The target is a GAF domain-containing protein from Bacilli.

Target sequence: MSQKTERYELLIQQAKGLLTGEFDLVANMSNLASLIFSELPDLNGTSFYRYQNDELILGPFQGKPACMHIAVGAGVCGTVAETKQSEIVPDVHQFKGHIACDSASNSEIVVPIFQDGQFFGVLDLDSPKFNTFDEVDDHYLSQIAPIVFGVPAEKGVIA

Starting nanobody, numbered sequentially along its chain: QVQLVETGGGLVQPGGSLRLSCTASGFEFIYKRMNWVRQAPGKGLEWLSSIHSHGLQITYADSVKGRFTISRDNAKNTLYLQMNSLQPDDTAVYFCARTKNPSRPREFDYWGQGTQVTVSS

Predicted starting complex, target first:
Amino acid sequence: MSQKTERYELLIQQAKGLLTGEFDLVANMSNLASLIFSELPDLNGTSFYRYQNDELILGPFQGKPACMHIAVGAGVCGTVAETKQSEIVPDVHQFKGHIACDSASNSEIVVPIFQDGQFFGVLDLDSPKFNTFDEVDDHYLSQIAPIVFGVPAEKGVIA
Amino acid sequence: QVQLVETGGGLVQPGGSLRLSCTASGFEFIYKRMNWVRQAPGKGLEWLSSIHSHGLQITYADSVKGRFTISRDNAKNTLYLQMNSLQPDDTAVYFCARTKNPSRPREFDYWGQGTQVTVSS
Repeated sequence: MSQKTERYELLIQQAKGLLTGEFDLVANMSNLASLIFSELPDLNGTSFYRYQNDELILGPFQGKPACMHIAVGAGVCGTVAETKQSEIVPDVHQFKGHIACDSASNSEIVVPIFQDGQFFGVLDLDSPKFNTFDEVDDHYLSQIAPIVFGVPAEKGVIA
Repeated sequence: QVQLVETGGGLVQPGGSLRLSCTASGFEFIYKRMNWVRQAPGKGLEWLSSIHSHGLQITYADSVKGRFTISRDNAKNTLYLQMNSLQPDDTAVYFCARTKNPSRPREFDYWGQGTQVTVSS
């Protein structure tokens, strides 16, 4: 198991432990964004965007101020909102239709978030390095992001 | 050494069904986006479907949407294609293919040998 894979396996357990029995969405997104930002290397931004009124609206995040509104189809996040497919962008400056919310970012991953089969929004990670993200990141982040909706306490366990 | 081996092809009557399997070895299948591609007699390659490593994100070509279902079992390193409502123009060699680079989703670096599907009365 690679060091990256071990880090993500730990991150999943940390996220589940942090959010077990917690169902306030703003608090959960805030804590998960903070956990991801602190535990993964080479990030300069970690942001949730919520799908509302046919656009993406900035949710809880870490890093520098970001775009507050992103149209469906615009930039990496808007492309994911349109296609419902993760985007792994090794160089944001080569991405067709890129919108520069933070000029310090060079690579990006955006994964869609679903709640009960319904598109909720996206999780967006930015890095000041090129080629920071690969298919391992998509694998884990796509499973981590929905943890914001809460993890039921195990039956018979009293908090 | 990367290997992809398709099985499950054969002769079927129109309206019938087949399930194709692709067994993978020599790489970390669990993290790779996988694809089905076919080549009809005398035709070029036609991409049919892609499935991301986690199985949550799937796309289909319009020609097979609603009739074909891609799935994967990461514990068995196996990719599947369930094909329903088969018609004669589905006759082709079917290939399992691995996405080379996620930023270029229609570029494939490793292919299986293919399995023949023939739909005929």

All structures and binding effects described here are computed predictions, not measurements.

## Trial 1: S53→H

Should I expect S53→H, in the binder's CDR2, to leave binding intact or change it? The prediction is a change for the worse. Serine makes a hydrogen bond to target H139, whereas the histidine variant cannot be placed reliably on the target. The ring may need more room than this spot offers, and the starting design is kept.

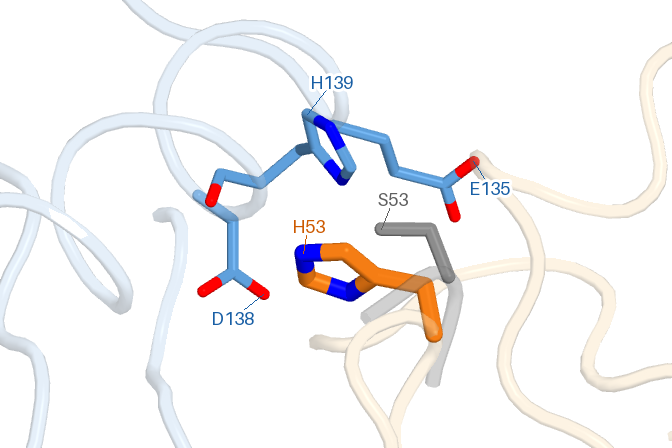
S53→H beside target E135, D138 and H139, with the old side chain in gray, the new one in orange and target residues in blue. These views use one predicted model apiece and draw its polar contacts as dashes; a bond that most other predictions lack is treated as absent in the text.

## Trial 2: H54→S

Assume H54→S is introduced in CDR2. Is binding predicted to drop? No, it is predicted to rise sharply. Histidine lies against target D138 and S142 and hydrogen-bonds to both, while serine touches target Q143 instead.

Nearby, binder R33, H52 and L56 settle against target Q85, D138 and Q143, respectively. Binder Y31 loses its contacts with target Y140, and binder H52 its hydrogen bond to Q85. A smaller residue may let the loop sit more comfortably, outweighing the lost hydrogen bonds. This variant becomes the best design so far.

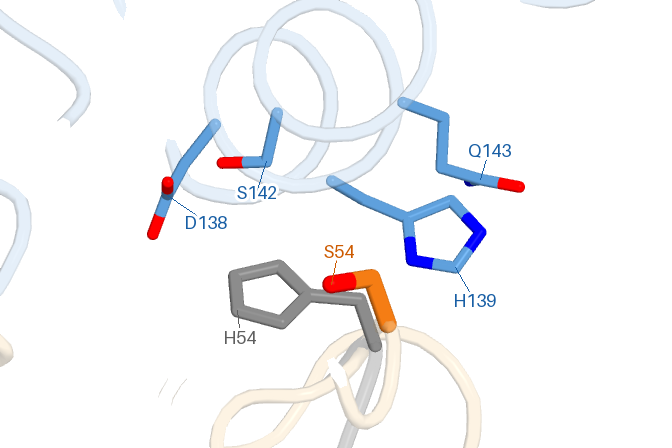
H54→S with target D138, H139, S142 and Q143.

## Trial 3: S53→Q

Does S53→Q strengthen binding to the target? No, predicted binding gets much weaker. Glutamine still touches target H139 but lacks serine's hydrogen bond to it. Binder Q57 gains contact with target S86, yet binder S54 and L56 both leave target Q143, and binder R33 no longer rests against target Q85. The longer side chain seems to push CDR2 out of position, so S53 stays.

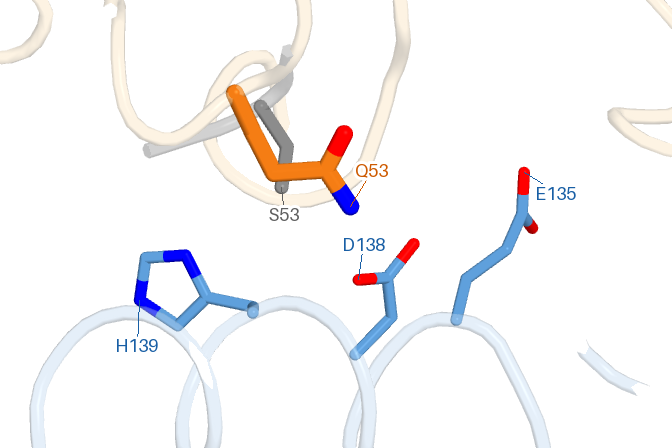
S53→Q with target E135, D138 and H139.

## Trial 4: S53→Y

Should I expect S53→Y to preserve binding or alter it? It is predicted to alter it, much for the worse. The serine that bonds to target H139 is gone, and no dependable bound arrangement emerges. Tyrosine also has a hydroxyl, but carries it at the far end of a large ring, probably too far out to do the same job. The mutation is dropped.

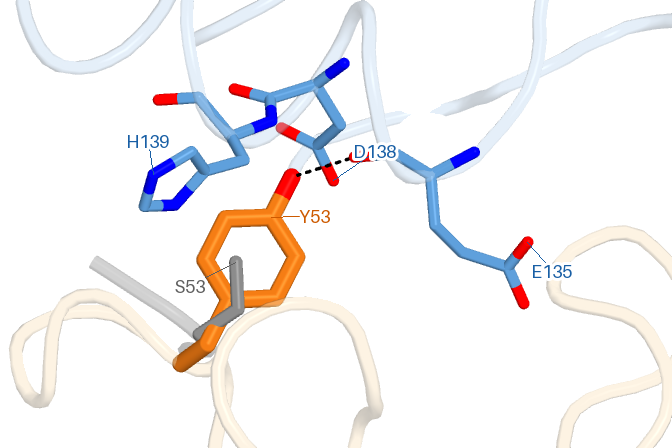
S53→Y near target E135, D138 and H139.

## Trial 5: S54→D

Suppose the binder carries S54→D. Is binding predicted to fall? Yes, and steeply. Serine sits against target Q143, while the aspartate variant has no trustworthy placement from which to read contacts. One possible cause is repulsion from target D138, which histidine at this position is able to reach. Of the three residues compared here, the small, neutral serine fares best and is retained.

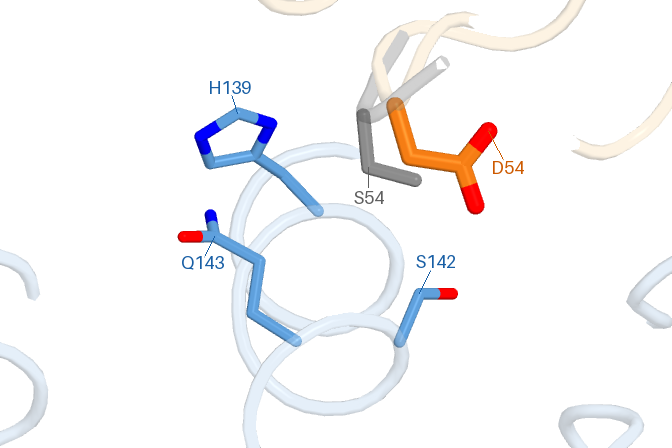
S54→D with target H139, S142 and Q143.

## Trial 6: Y31→F

Does Y31→F, in CDR1, strengthen binding? Yes, modelled binding is stronger. Tyrosine lies against target V136 and H139, and phenylalanine keeps both while also reaching target Y140. Without the hydroxyl, the ring may fit this largely nonpolar helical patch more easily.

The rest of the interface shifts too, which may contribute. Binder S53 and Q57 gain close contact with target H139 and S86, respectively, while binder R33 and L56 lose it with target Q85 and Q143. The best design so far now carries Y31→F/H54→S.

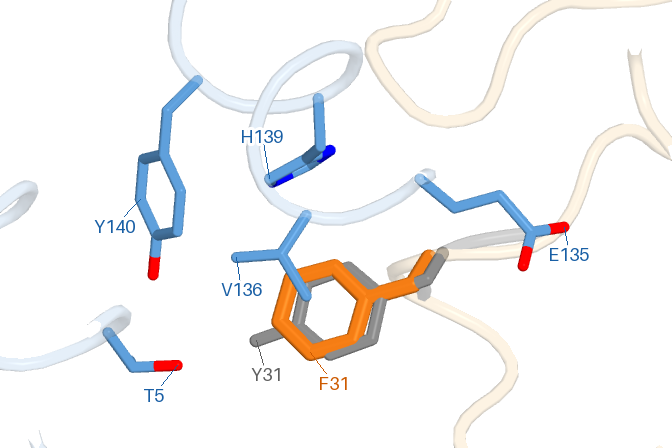
Y31→F among target T5, V136, H139 and Y140.

## Trial 7: K32→N

Should I expect K32→N to leave binding as it is, or change it? Expect a change for the worse. This CDR1 lysine lies alongside target E135 and forms a salt bridge with it, whereas asparagine makes no lasting contact with the target. Being shorter and neutral, it probably lacks both the reach and the charge to pair with the glutamate. K32 is kept.

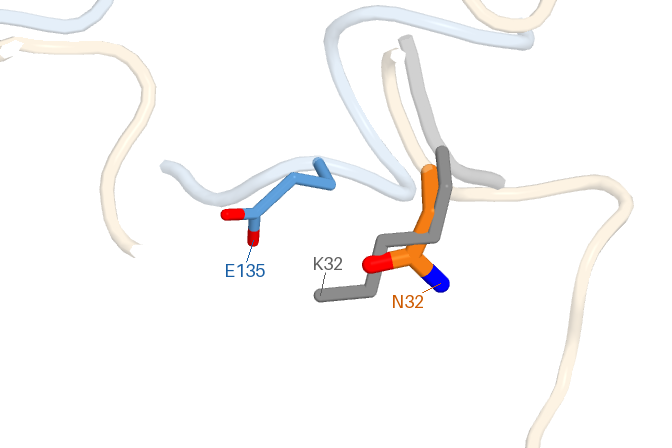
K32→N beside target E135.

## Trial 8: L56→Y

Assume L56→Y is made in CDR2. Is binding predicted to drop? Yes, it is predicted to weaken. Leucine only grazes target F114 and S142, but tyrosine finds no consistent partner at all, and binder S54 loses its contact with target Q143. A lightly engaged position does not necessarily have use for a larger side chain, and here the ring may disturb its own loop. L56 remains.

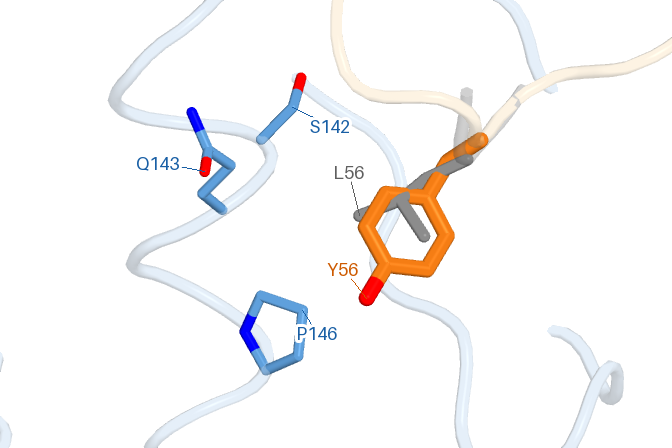
L56→Y with target S142, Q143 and P146.

## Trial 9: R33→N

Does R33→N, in CDR1, tighten the binder's hold on the target? Yes, computed binding improves. Arginine hydrogen-bonds to target Q85, while asparagine has no persistent target contact, so the benefit appears to be indirect.

Binder L56 regains target Q143, and binder S103 meets target E87. Binder Q57 gives up its contact with target Q85 and its hydrogen bonds to target S86, and rests on target F114 instead. Removing the long arginine may free the neighbouring loops to settle differently. The best design so far becomes Y31→F/R33→N/H54→S.

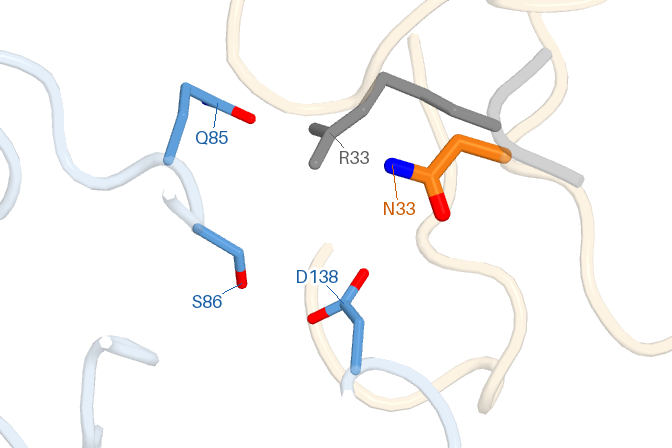
R33→N with target Q85, S86 and D138.

## Trial 10: S53→M

Should I expect binding to stay intact with S53→M, or to change? The prediction is a large change for the worse. Serine now both nestles against target H139 and hydrogen-bonds to it, while the methionine variant yields no convincing complex. Methionine is flexible, but it is longer and has no hydroxyl, which suggests that flexibility alone cannot meet this site's needs. Serine stays.

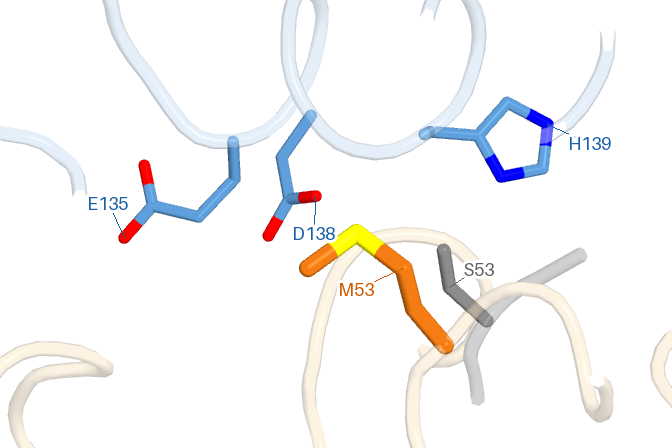
S53→M with target E135, D138 and H139.

## Trial 11: F31→Y

Suppose F31→Y puts tyrosine back in CDR1. Is binding predicted to drop? No, it is predicted to stay about level. Tyrosine keeps the contacts with target V136 and H139, loses the one with target Y140 and adds a hydrogen bond to target T5.

That bond may offset the loss. It is absent from the tyrosine design that phenylalanine beats in trial 6, so the worth of the hydroxyl seems to depend on the surrounding design. With no clear gain, F31 is kept.

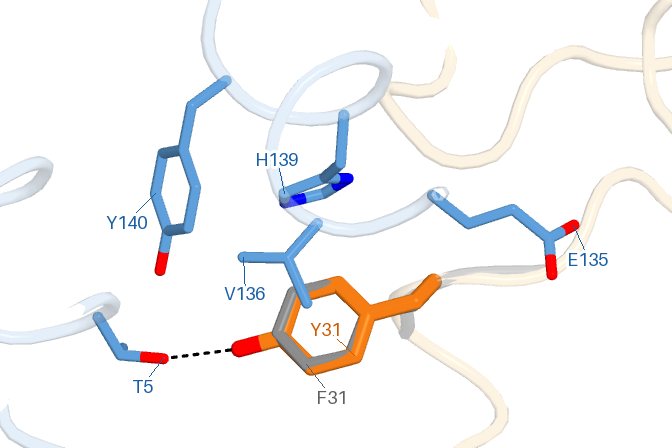
F31→Y among target T5, V136, H139 and Y140.

## Trial 12: P102→N

Does P102→N, in CDR3, strengthen binding? No, binding is predicted to get weaker. Proline fits against target I88 and E135, whereas asparagine merely brushes target S86 and I88. Binder S103 also loses its contact with target E87. Proline's nonpolar ring probably suits the isoleucine better than an amide does, and its rigidity may help position the next residue. P102 is retained.

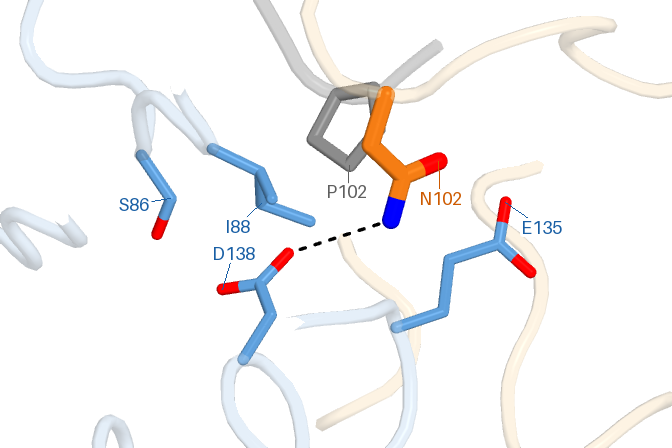
P102→N with target S86, I88, E135 and D138.

## Trial 13: S53→Y

Should I expect S53→Y to preserve binding or change it, now that the binder has F31 and N33? It is again predicted to make binding far worse. Serine's close, hydrogen-bonded fit with target H139 gives way to a variant with no reliable bound position. The two CDR1 mutations apparently open no room for a ring here, and S53 stays.

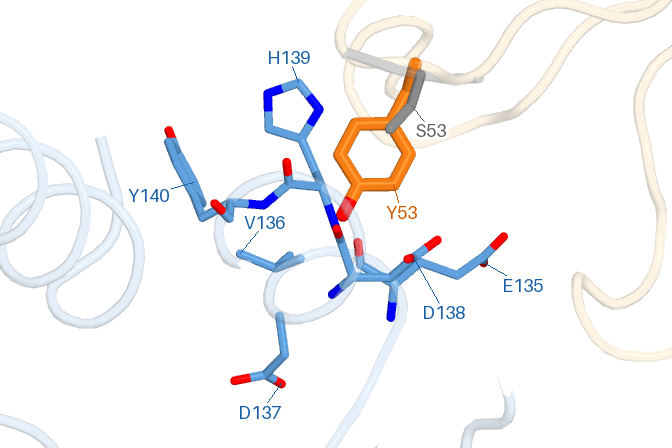
S53→Y laid onto the earlier design's pose, with target residues E135 through Y140.

## Trial 14: P102→A

Assume P102→A is introduced. Is binding predicted to decline? Yes, it is. In place of proline's contacts with target I88 and E135, alanine only skims target I88 and D138. Further along CDR3, binder S103 parts from target E87 and binder P105 from target Q85. Since a polar and a small nonpolar replacement both fall short, proline's shape and its restraint on the backbone probably matter. It remains in place.

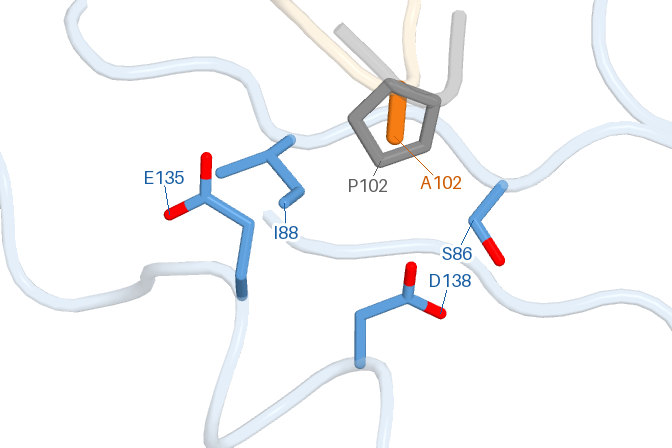
P102→A with target S86, I88, E135 and D138.

## Trial 15: F31→L

Does F31→L improve binding to the target? No, modelled binding weakens. Leucine still meets target V136 and H139 but misses target Y140, and binder P102 loses contact with target E135. Tyrosine also misses Y140 in trial 11 without an evident cost, so that contact alone is not the explanation. Leucine may suffer because it offers neither a broad aromatic face nor a compensating hydrogen bond. F31 is kept.

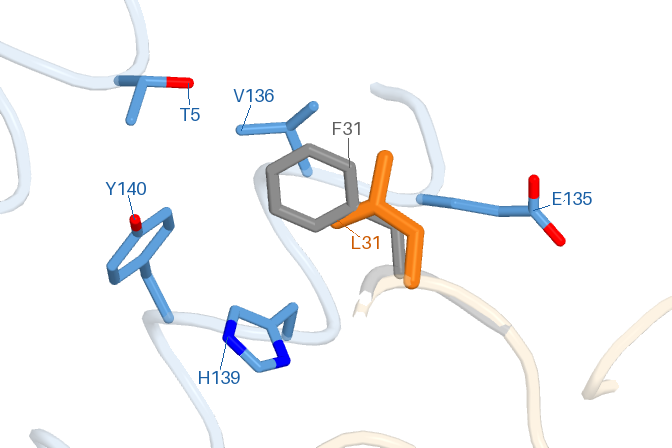
F31→L among target E135, V136, H139 and Y140.

## Trial 16: S103→E

Should I expect S103→E, in CDR3, to leave binding intact or change it? The computed result is a change for the worse. Serine rests against target E87, while glutamate lies against target I88 instead. The new negative charge may be repelled by E87, and a nonpolar isoleucine side chain offers it little in return. The mutation is not carried forward.

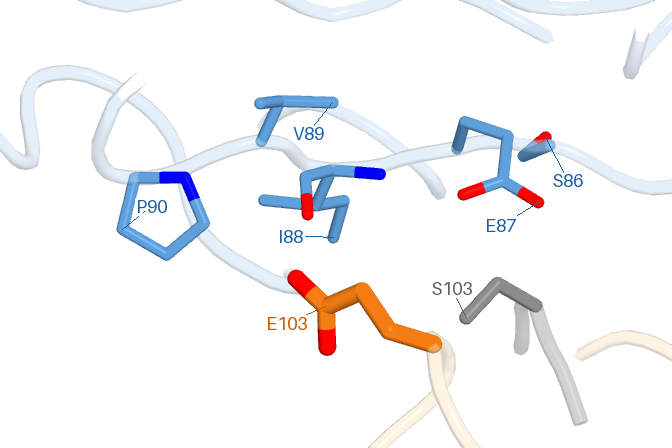
S103→E with target S86, E87, I88, V89 and P90.

## What does this target want from a binder?

The best design overall carries Y31→F/R33→N/H54→S and is predicted to bind far better than the starting nanobody.

Its sequence: QVQLVETGGGLVQPGGSLRLSCTASGFEFIFKNMNWVRQAPGKGLEWLSSIHSSGLQITYADSVKGRFTISRDNAKNTLYLQMNSLQPDDTAVYFCARTKNPSRPREFDYWGQGTQVTVSS

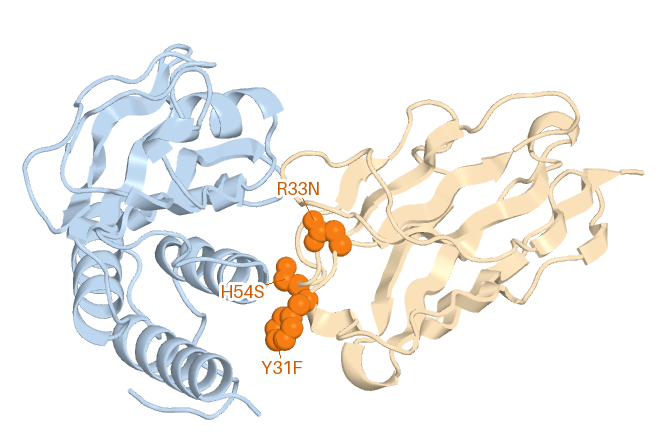
The whole final complex, with the target in pale blue, the binder in pale orange and the side chains that differ from the start as orange spheres.

The predictions favor a binder whose CDR1 and CDR2 cover the target helix from E135 to Q143. In CDR1, I30 contacts target H139 and hydrogen-bonds to it through the backbone. Position 31 does best with an aromatic ring against target V136 and H139, either phenylalanine or, in the final setting, tyrosine. Position 32 favors a long, positive lysine opposite target E135.

In CDR2, H52 hydrogen-bonds to target D138, and small, neutral serines are preferred at 53 and 54, against target H139 and Q143. Binder L56 and Q57 extend the interface across target Q143 and F114. In CDR3, the predictions favor proline at 102 against target I88 and E135 and serine at 103 beside target E87, with binder P105 touching target Q85. The roles of binder I30, H52, Q57 and P105 rest on modelled contacts alone, since no trial varies them.

Above all, the predictions argue against larger side chains at binder position 53, and against histidine or aspartate at 54. They also disfavor leucine at 31, tyrosine at 56, glutamate at 103 and the loss of K32 or P102. At 33, they prefer a short asparagine to arginine, even though only the arginine hydrogen-bonds to the target.